# Fitting a helical minibinder to a YmaF family protein

A phenylalanine on one strand of the target, a YmaF family protein, lay against four side chains of a 68-residue minibinder. The same site also offered a group of arginines and a pair of aromatic rings. All structures and outcomes here were computed rather than measured, so every effect on binding is a prediction.

Target sequence: MGFIIGAVKPHHAHLIVAKTSVSHNHFHIINSFTRSVNGNSFDRHFHLFRGVTSYDNKHFHRFYGKTGPAIPLPDGSHYHVFEGETYVNLDEPLKITLGEQEEMDALYPKHNHRFSGKTSDIVGEDPFVNGKSTMNKSSGFK

Starting binder: ESFLEKLEAIKKEAKKTKSVEELQKLLEKLQKLMEEMKDAGSAELVEEFADNLEEVIEIVMKKLKKQQ

The predicted pose of the binder on its target:
Amino acid sequence: MGFIIGAVKPHHAHLIVAKTSVSHNHFHIINSFTRSVNGNSFDRHFHLFRGVTSYDNKHFHRFYGKTGPAIPLPDGSHYHVFEGETYVNLDEPLKITLGEQEEMDALYPKHNHRFSGKTSDIVGEDPFVNGKSTMNKSSGFK
Amino acid sequence: ESFLEKLEAIKKEAKKTKSVEELQKLLEKLQKLMEEMKDAGSAELVEEFADNLEEVIEIVMKKLKKQQ
């Protein structure tokens, strides 16, 4: 059993920041939060994530994925490794006439980008390794 | 103003915005707000933010697709 259900439990997420691969002579920035889970550094949980890339070269891409399992850090926190591919630019087909479709394909060739990286450490709380004091660290630090 | 209040303001602006340039600026504001929020430290806040952020992204995407 990886989680306790029915009580208020700490949960956490991670920031994902990555530069995509270069494709069609450009790249995008990925900047997203994972979905949160109630897991710890040792239970091999993963997070789902999705979003859109930065708007560059007159378009953006949708992306989604899941991280690998939690990887412990010496301070009791953890991170995850992630990788994936964006969807093709403009994920849904445009509703256009025949001539407009060919023009859009010529201006905006369909493509996607690869991405990979490591998440940040946790944002939020890990139920077993957070290290909170009675004064809690949120009151004093940025 | 809280992060959720800032996100709600962006959502309202996205719903009424018609121009591609303004929608692009809203996406940039969302990206900056997301970066600032990682220091907020609460999973509940991040989860609420993520739900609202996805809604804003869908609004922006739909409008950008209509203008192409």
């Amino acid at each position: 059993m990886g989680f306790i259900i029915g009580a208020v439990k700490p949960h956490h997420a991670h920031l994902i920041v990555a530069k995509t691969s270069v494709s069609h002579n450009h790249f995008h920035i990925i900047n997203s939060f994972t979905r949160s889970v109630n897991g710890n550094s040792f239970d091999r949980h993963f997070h789902l994530f999705r979003g859109v890339t930065s708007y560059d070269n007159k378009h953006f891409h949708r992306f989604y994925g899941k991280t690998g399992p939690a990887i412990p850090l010496p301070d009791g926190s953890h991170y995850h490794v992630f990788e994936g591919e964006t969807y093709v630019n403009l994920d849904e087909p445009l509703k256009i006439t025949l001539g407009e479709q060919e023009e859009m394909d010529a201006l905006y060739p369909k493509h996607n980008h690869r991405f990979s990286g490591k998440t940040s450490d946790i944002v939020g709380e890990d139920p077993f390794v957070n290290g909170k004091s009675t004064m809690n660290k949120s009151s004093g630090f940025k | 103003e809280s992060f959720l209040e800032k996100l709600e303001a962006i959502k309202k602006e996205a719903k009424k915005t018609k121009s591609v340039e303004e929608l692009q600026k809203l996406l940039e504001k969302l990206q900056k707000l997301m970066e600032e929020m990682k220091d907020a430290g609460s999973a509940e806040l991040v989860e609420e933010f993520a739900d609202n952020l996805e809604e804003v992204i869908e609004i922006v995407m739909k409008k950008l697709k209509k203008q192409q």

That phenylalanine, target F33, met binder M34, M37 and K38 from helix 2 and V46 from helix 3. Further along helix 3, binder E54 paired with target R35 and R50, while binder M61 and L64 rested on target F60. Each mutant was built on the working design, meaning the best so far, and compared with it.

## The binder's loop and the target's F33 patch

The binder with S42N+E44K was a weaker predicted hit than the starting design. Binder S42, in the loop before helix 3, had only grazed target G124, and binder E44 had no steady partner. The mutant could not be placed confidently on the target. The charge reversal may have been unwelcome near target K9, but the two changes were not separated.

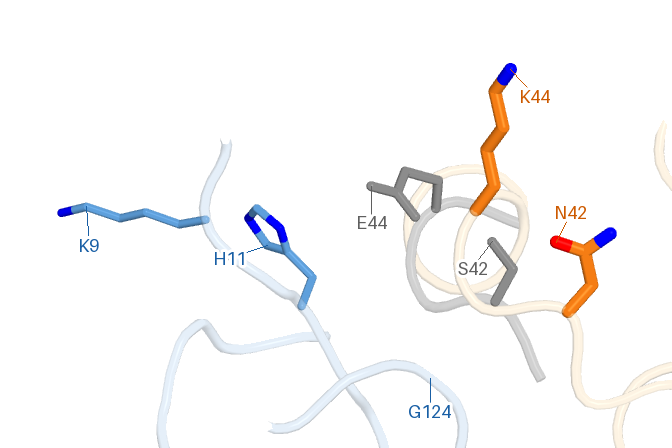
Binder S42N+E44K near target K9, H11 and G124, with old side chains gray, new ones orange and target residues blue. Throughout, dashed lines are the polar contacts of just the one model drawn; the text counts only contacts that most of the models share.

Predicted binding under K38L was impaired. Binder K38 had lain against target L15 and F33, and with leucine no reliable pose emerged. Lysine carries a long, flexible hydrocarbon stem beneath its charge, and a shorter, branched side chain may not have fitted the same space.

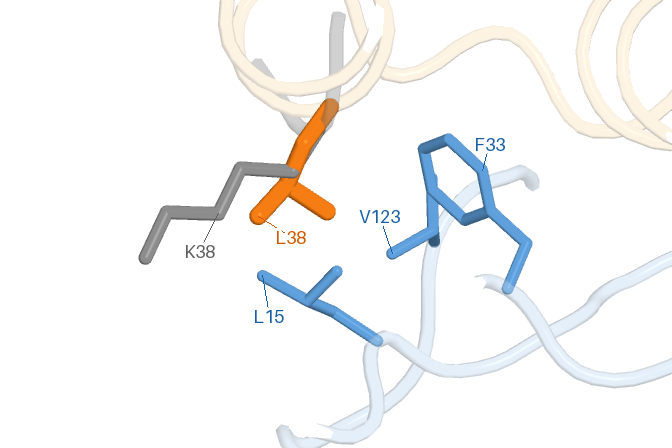
Binder K38L beside target L15, F33 and V123.

## The aromatic patches

The modeled affinity conferred by K65M+Q67L exceeded that of the working design, and both changes were kept. Near the end of helix 3, binder K65 had leaned on target E92, whereas M65 settled on target Y55 and F60. Position 67 had no steady contact before or after. The pose shifted, bringing binder M61 onto target S54 and Y55, and binder L64 onto the same tyrosine. In exchange, binder Q24 left target Y55, binder E35 lost its hydrogen bond to target N31, and binder E54 lost its salt bridge to target R35. Methionine molds well to aromatic rings, a plausible explanation, though it was never tested alone.

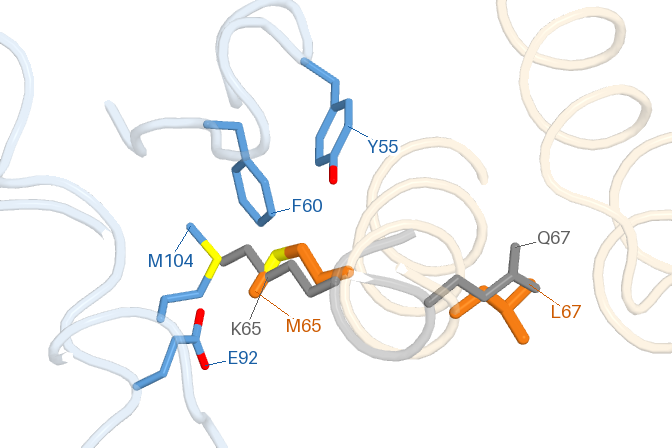
Binder K65M+Q67L with target Y55, F60, E92 and M104, the old binder overlaid on the new pose.

When M34L+M37R was tried, modeled binding dropped. In helix 2, binder M34 had spanned target N31, S32 and F33, and binder M37 had shared that ring. The mutant found no convincing pose. Branching at one position or charge at the other could have spoiled this nonpolar cover.

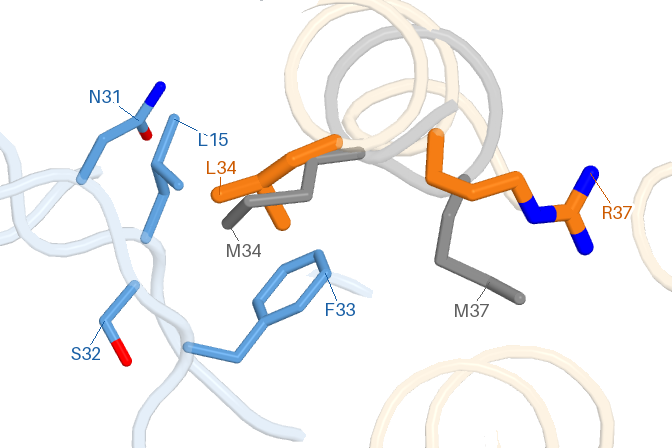
Binder M34L+M37R beside target L15, N31, S32 and F33.

## Along the two binding helices

The binder with D51E was predicted to be a comparable hit to the working design, which stayed unchanged. Binder D51, midway along helix 3, had formed a salt bridge with target R35, while the longer glutamate only brushed it. Retaining a negative charge nearby may have been enough.

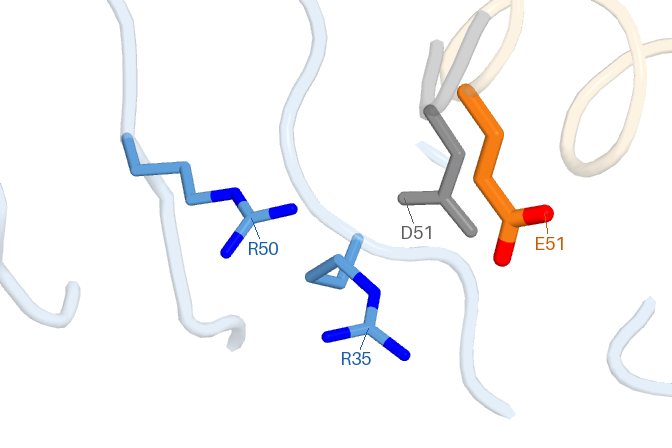
Binder D51E near target R35 and R50.

Computed binding under Q24F+L45I+V46I was improved, and all three changes were carried forward. In helix 2, binder F24 reached target Y55, which the glutamine no longer held. In helix 3, position 46 traded target F33 for target V123, while position 45 stayed out of contact. Binder K62 also gained a contact with target F60. Ring-on-ring packing and a larger aliphatic side chain both suit these surfaces, but their contributions could not be separated.

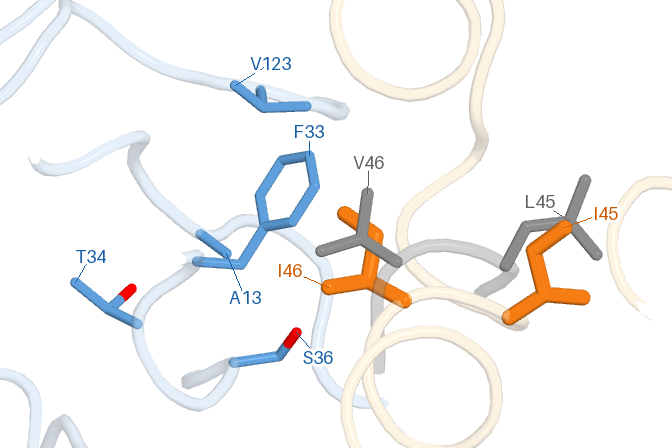
Binder L45I+V46I with target A13, F33, T34, S36 and V123.

The expected affinity conferred by K38W+A50Y trailed far behind that of the working design. Binder K38 had covered target L15 and F33, and binder A50 had just reached that same ring from helix 3. No dependable pose remained, suggesting that one or both bulky replacements crowded the patch.

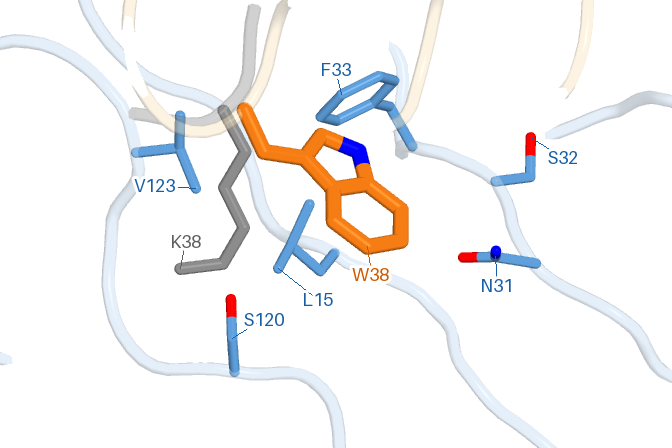
Binder K38W among target L15, N31, F33 and V123.

## Helix 3, from its acids to its nonpolar end

With E44I+E54I+M61K, binding dropped sharply in the model, leaving no credible pose. Binder E44 had skimmed target K9, binder E54 had bridged to target R50, and binder M61 had nestled against target S54, Y55 and F60. Removing two acids that faced basic residues, while putting a charge on the aromatic patch, offered several possible causes.

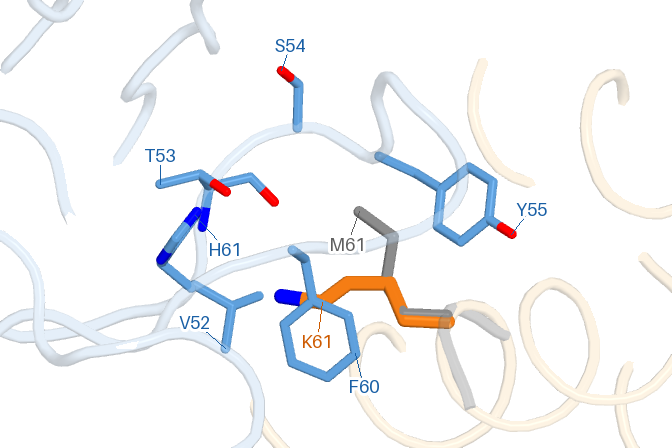
Binder M61K near target V52, S54, Y55 and F60, overlaid on the earlier design's pose.

The binder with D51E+E54R was a far weaker predicted hit than the working design. Binder D51 had paired with target R35 and R50, and binder E54 with the latter. The mutant's placement was uncertain. Since D51E alone had been tolerated in an earlier design, the likelier cause was the new arginine facing positive charges.

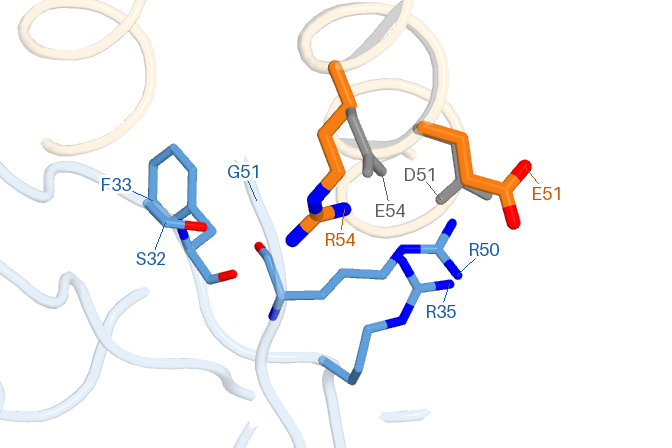
Binder D51E+E54R near target R35 and R50, overlaid on the earlier design's pose.

Predicted binding under I46S+M61Y+L64W was severely impaired, with no well-defined pose. Binder I46 had touched target V123, binder M61 had covered target S54, Y55 and F60, and binder L64 had met that tyrosine through packing and a backbone hydrogen bond. Serine removed nonpolar surface, and the two rigid rings may have fitted poorly where aliphatic chains had sat.

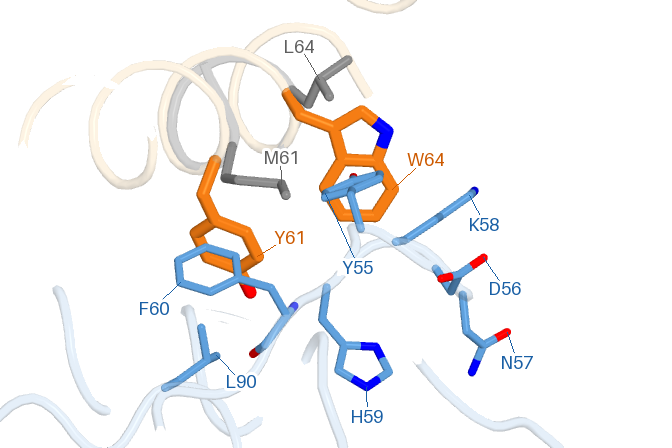
Binder M61Y+L64W near target Y55, H59 and F60, overlaid on the earlier design's pose.

## Around target V52

The computed affinity conferred by I57F far exceeded that of the working design, and the change was adopted. Binder I57, in helix 3, had pressed against target V52, yet the phenylalanine only grazed it. The pose shifted, and binder E54 stopped packing against target R50. These contacts did not explain the gain.

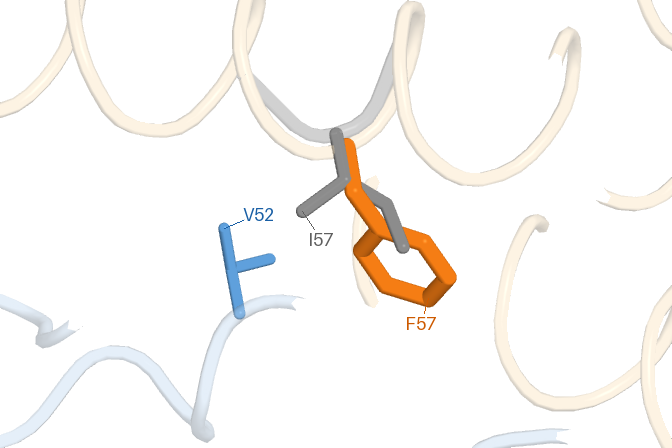
Binder I57F beside target V52, the old binder overlaid on the new pose.

When I45V+E58D was tried, modeled binding fell. Binder position 45 remained out of contact. Binder E58 had formed a salt bridge with target R62, whereas D58 paired with target R50 in a shifted pose that also brought binder E47 onto target H11. The shorter acid may have lacked the reach for its original partner.

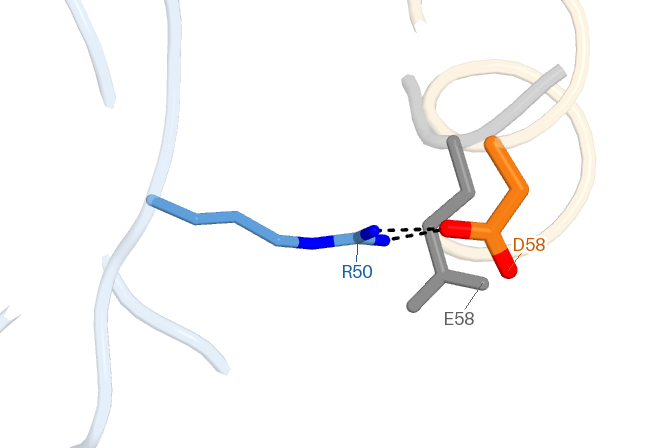
Binder E58D with target R50, the old binder overlaid on the new pose.

The binder with L27M+F57L was a comparable hit by prediction and was not kept. In helix 2, binder M27 lay on target Y55, which leucine had only brushed, and binder L57 sat more fully on target V52. As the pose moved, binder E47 met target R35 and binder F49 met target F33. Either the ring at position 57 was dispensable, or the added packing offset its loss.

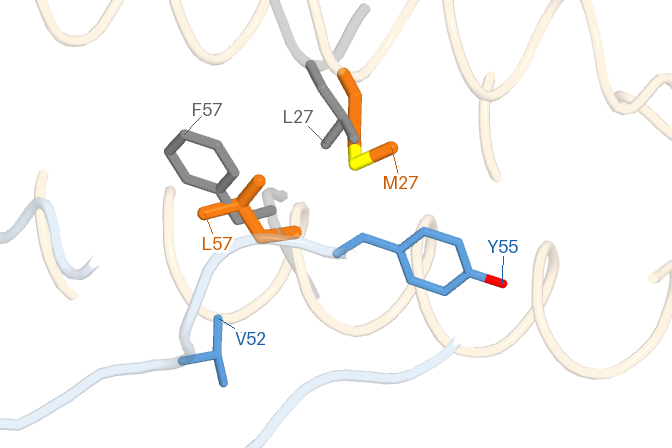
Binder L27M+F57L beside target V52 and Y55.

## The target's strands and flanking loops

Modeled binding under Q31Y was improved, and this mutant became the working design. Binder Q31, in helix 2, had no steady partner by this stage, whereas tyrosine lay against target N31. The pose shifted, and binder F57 closed onto target V52. A broad ring can cover a flat amide group, which may have helped seat both helices.

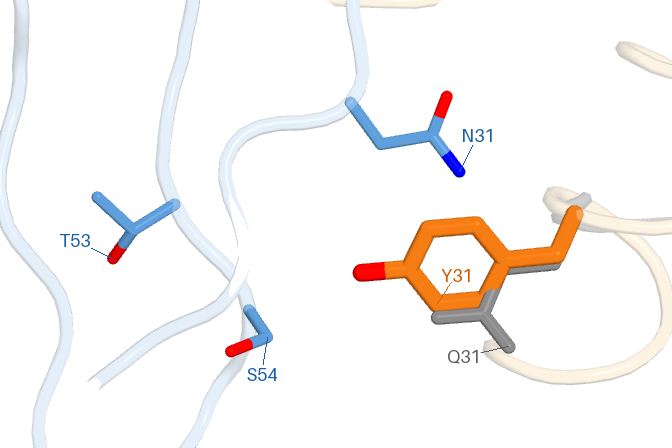
Binder Q31Y with target N31, T53 and S54.

The predicted affinity conferred by A50S roughly equaled that of the working design, so alanine stayed. Binder A50 now lacked a steady contact, and serine lightly touched target F33 and R35. Binder E47 lost a hydrogen bond to target S36 but leaned on target R35, and binder F49 reached target F33. These small exchanges apparently balanced.

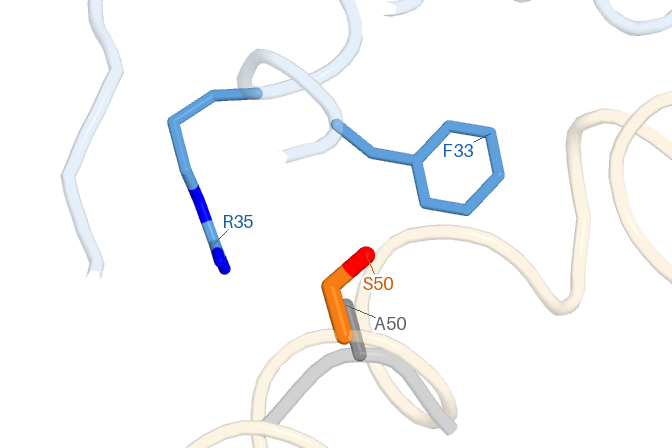
Binder A50S near target F33 and R35.

With E44A+M61P+K66L, computed binding dropped steeply. Binder position 44 lost target K9, and position 66 lost its faint contact with target E100. Binder M61 had spanned target V52, S54, Y55 and F60, of which proline kept only the last. Elsewhere, binder K38, A43 and D51 parted from target F33, H12 and R50, respectively. Proline lacks a backbone hydrogen-bond donor and may have distorted helix 3, though its effect was not isolated.

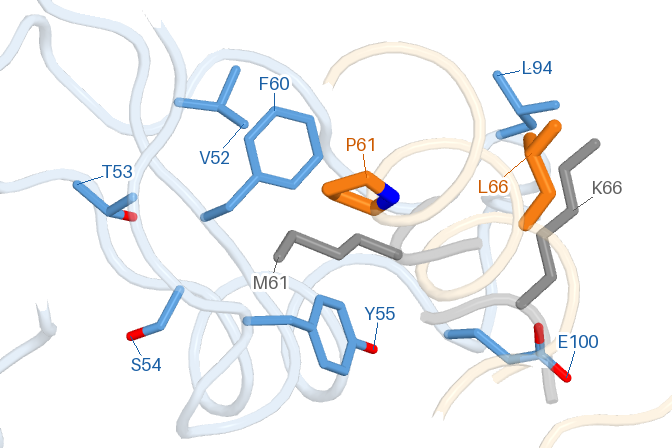
Binder M61P+K66L with target V52, Y55, F60 and E100.

## What the target wants from a binder

The best design combined Q24F+Q31Y+L45I+V46I+I57F+K65M+Q67L and was predicted to bind far better than the start.

Final binder: ESFLEKLEAIKKEAKKTKSVEELFKLLEKLYKLMEEMKDAGSAEIIEEFADNLEEVFEIVMKKLMKLQ

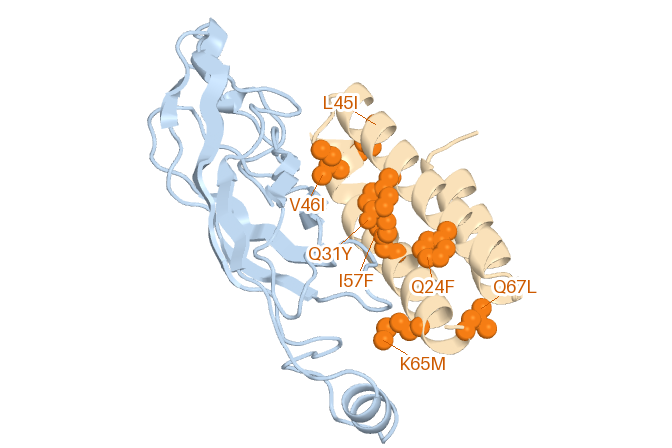
The final complex, with the target pale blue, the binder pale orange and side chains that differ from the start as orange spheres.

The predictions favored two packed patches with acids between them. Around target F33, they favored flexible binder M34, M37 and K38, aliphatic I46 and a small residue at position 50, with binder Y31 covering target N31. Around target Y55 and F60, they favored binder F24, L64 and pliable methionines at 61 and 65. Beside target V52, phenylalanine at binder position 57 did much better than isoleucine, although leucine served comparably when paired with M27. In the middle, binder E47, D51, E54 and E58 complemented target R35, R50 and R62.

The predictions disfavored leucine at binder position 38, along with mutants that crowded target F33, put positive charge against the arginines, shortened binder E58, or replaced the binder's methionines at 34, 37 or 61. Apart from K38L, these warnings came from combined changes, so they applied less certainly to any single position.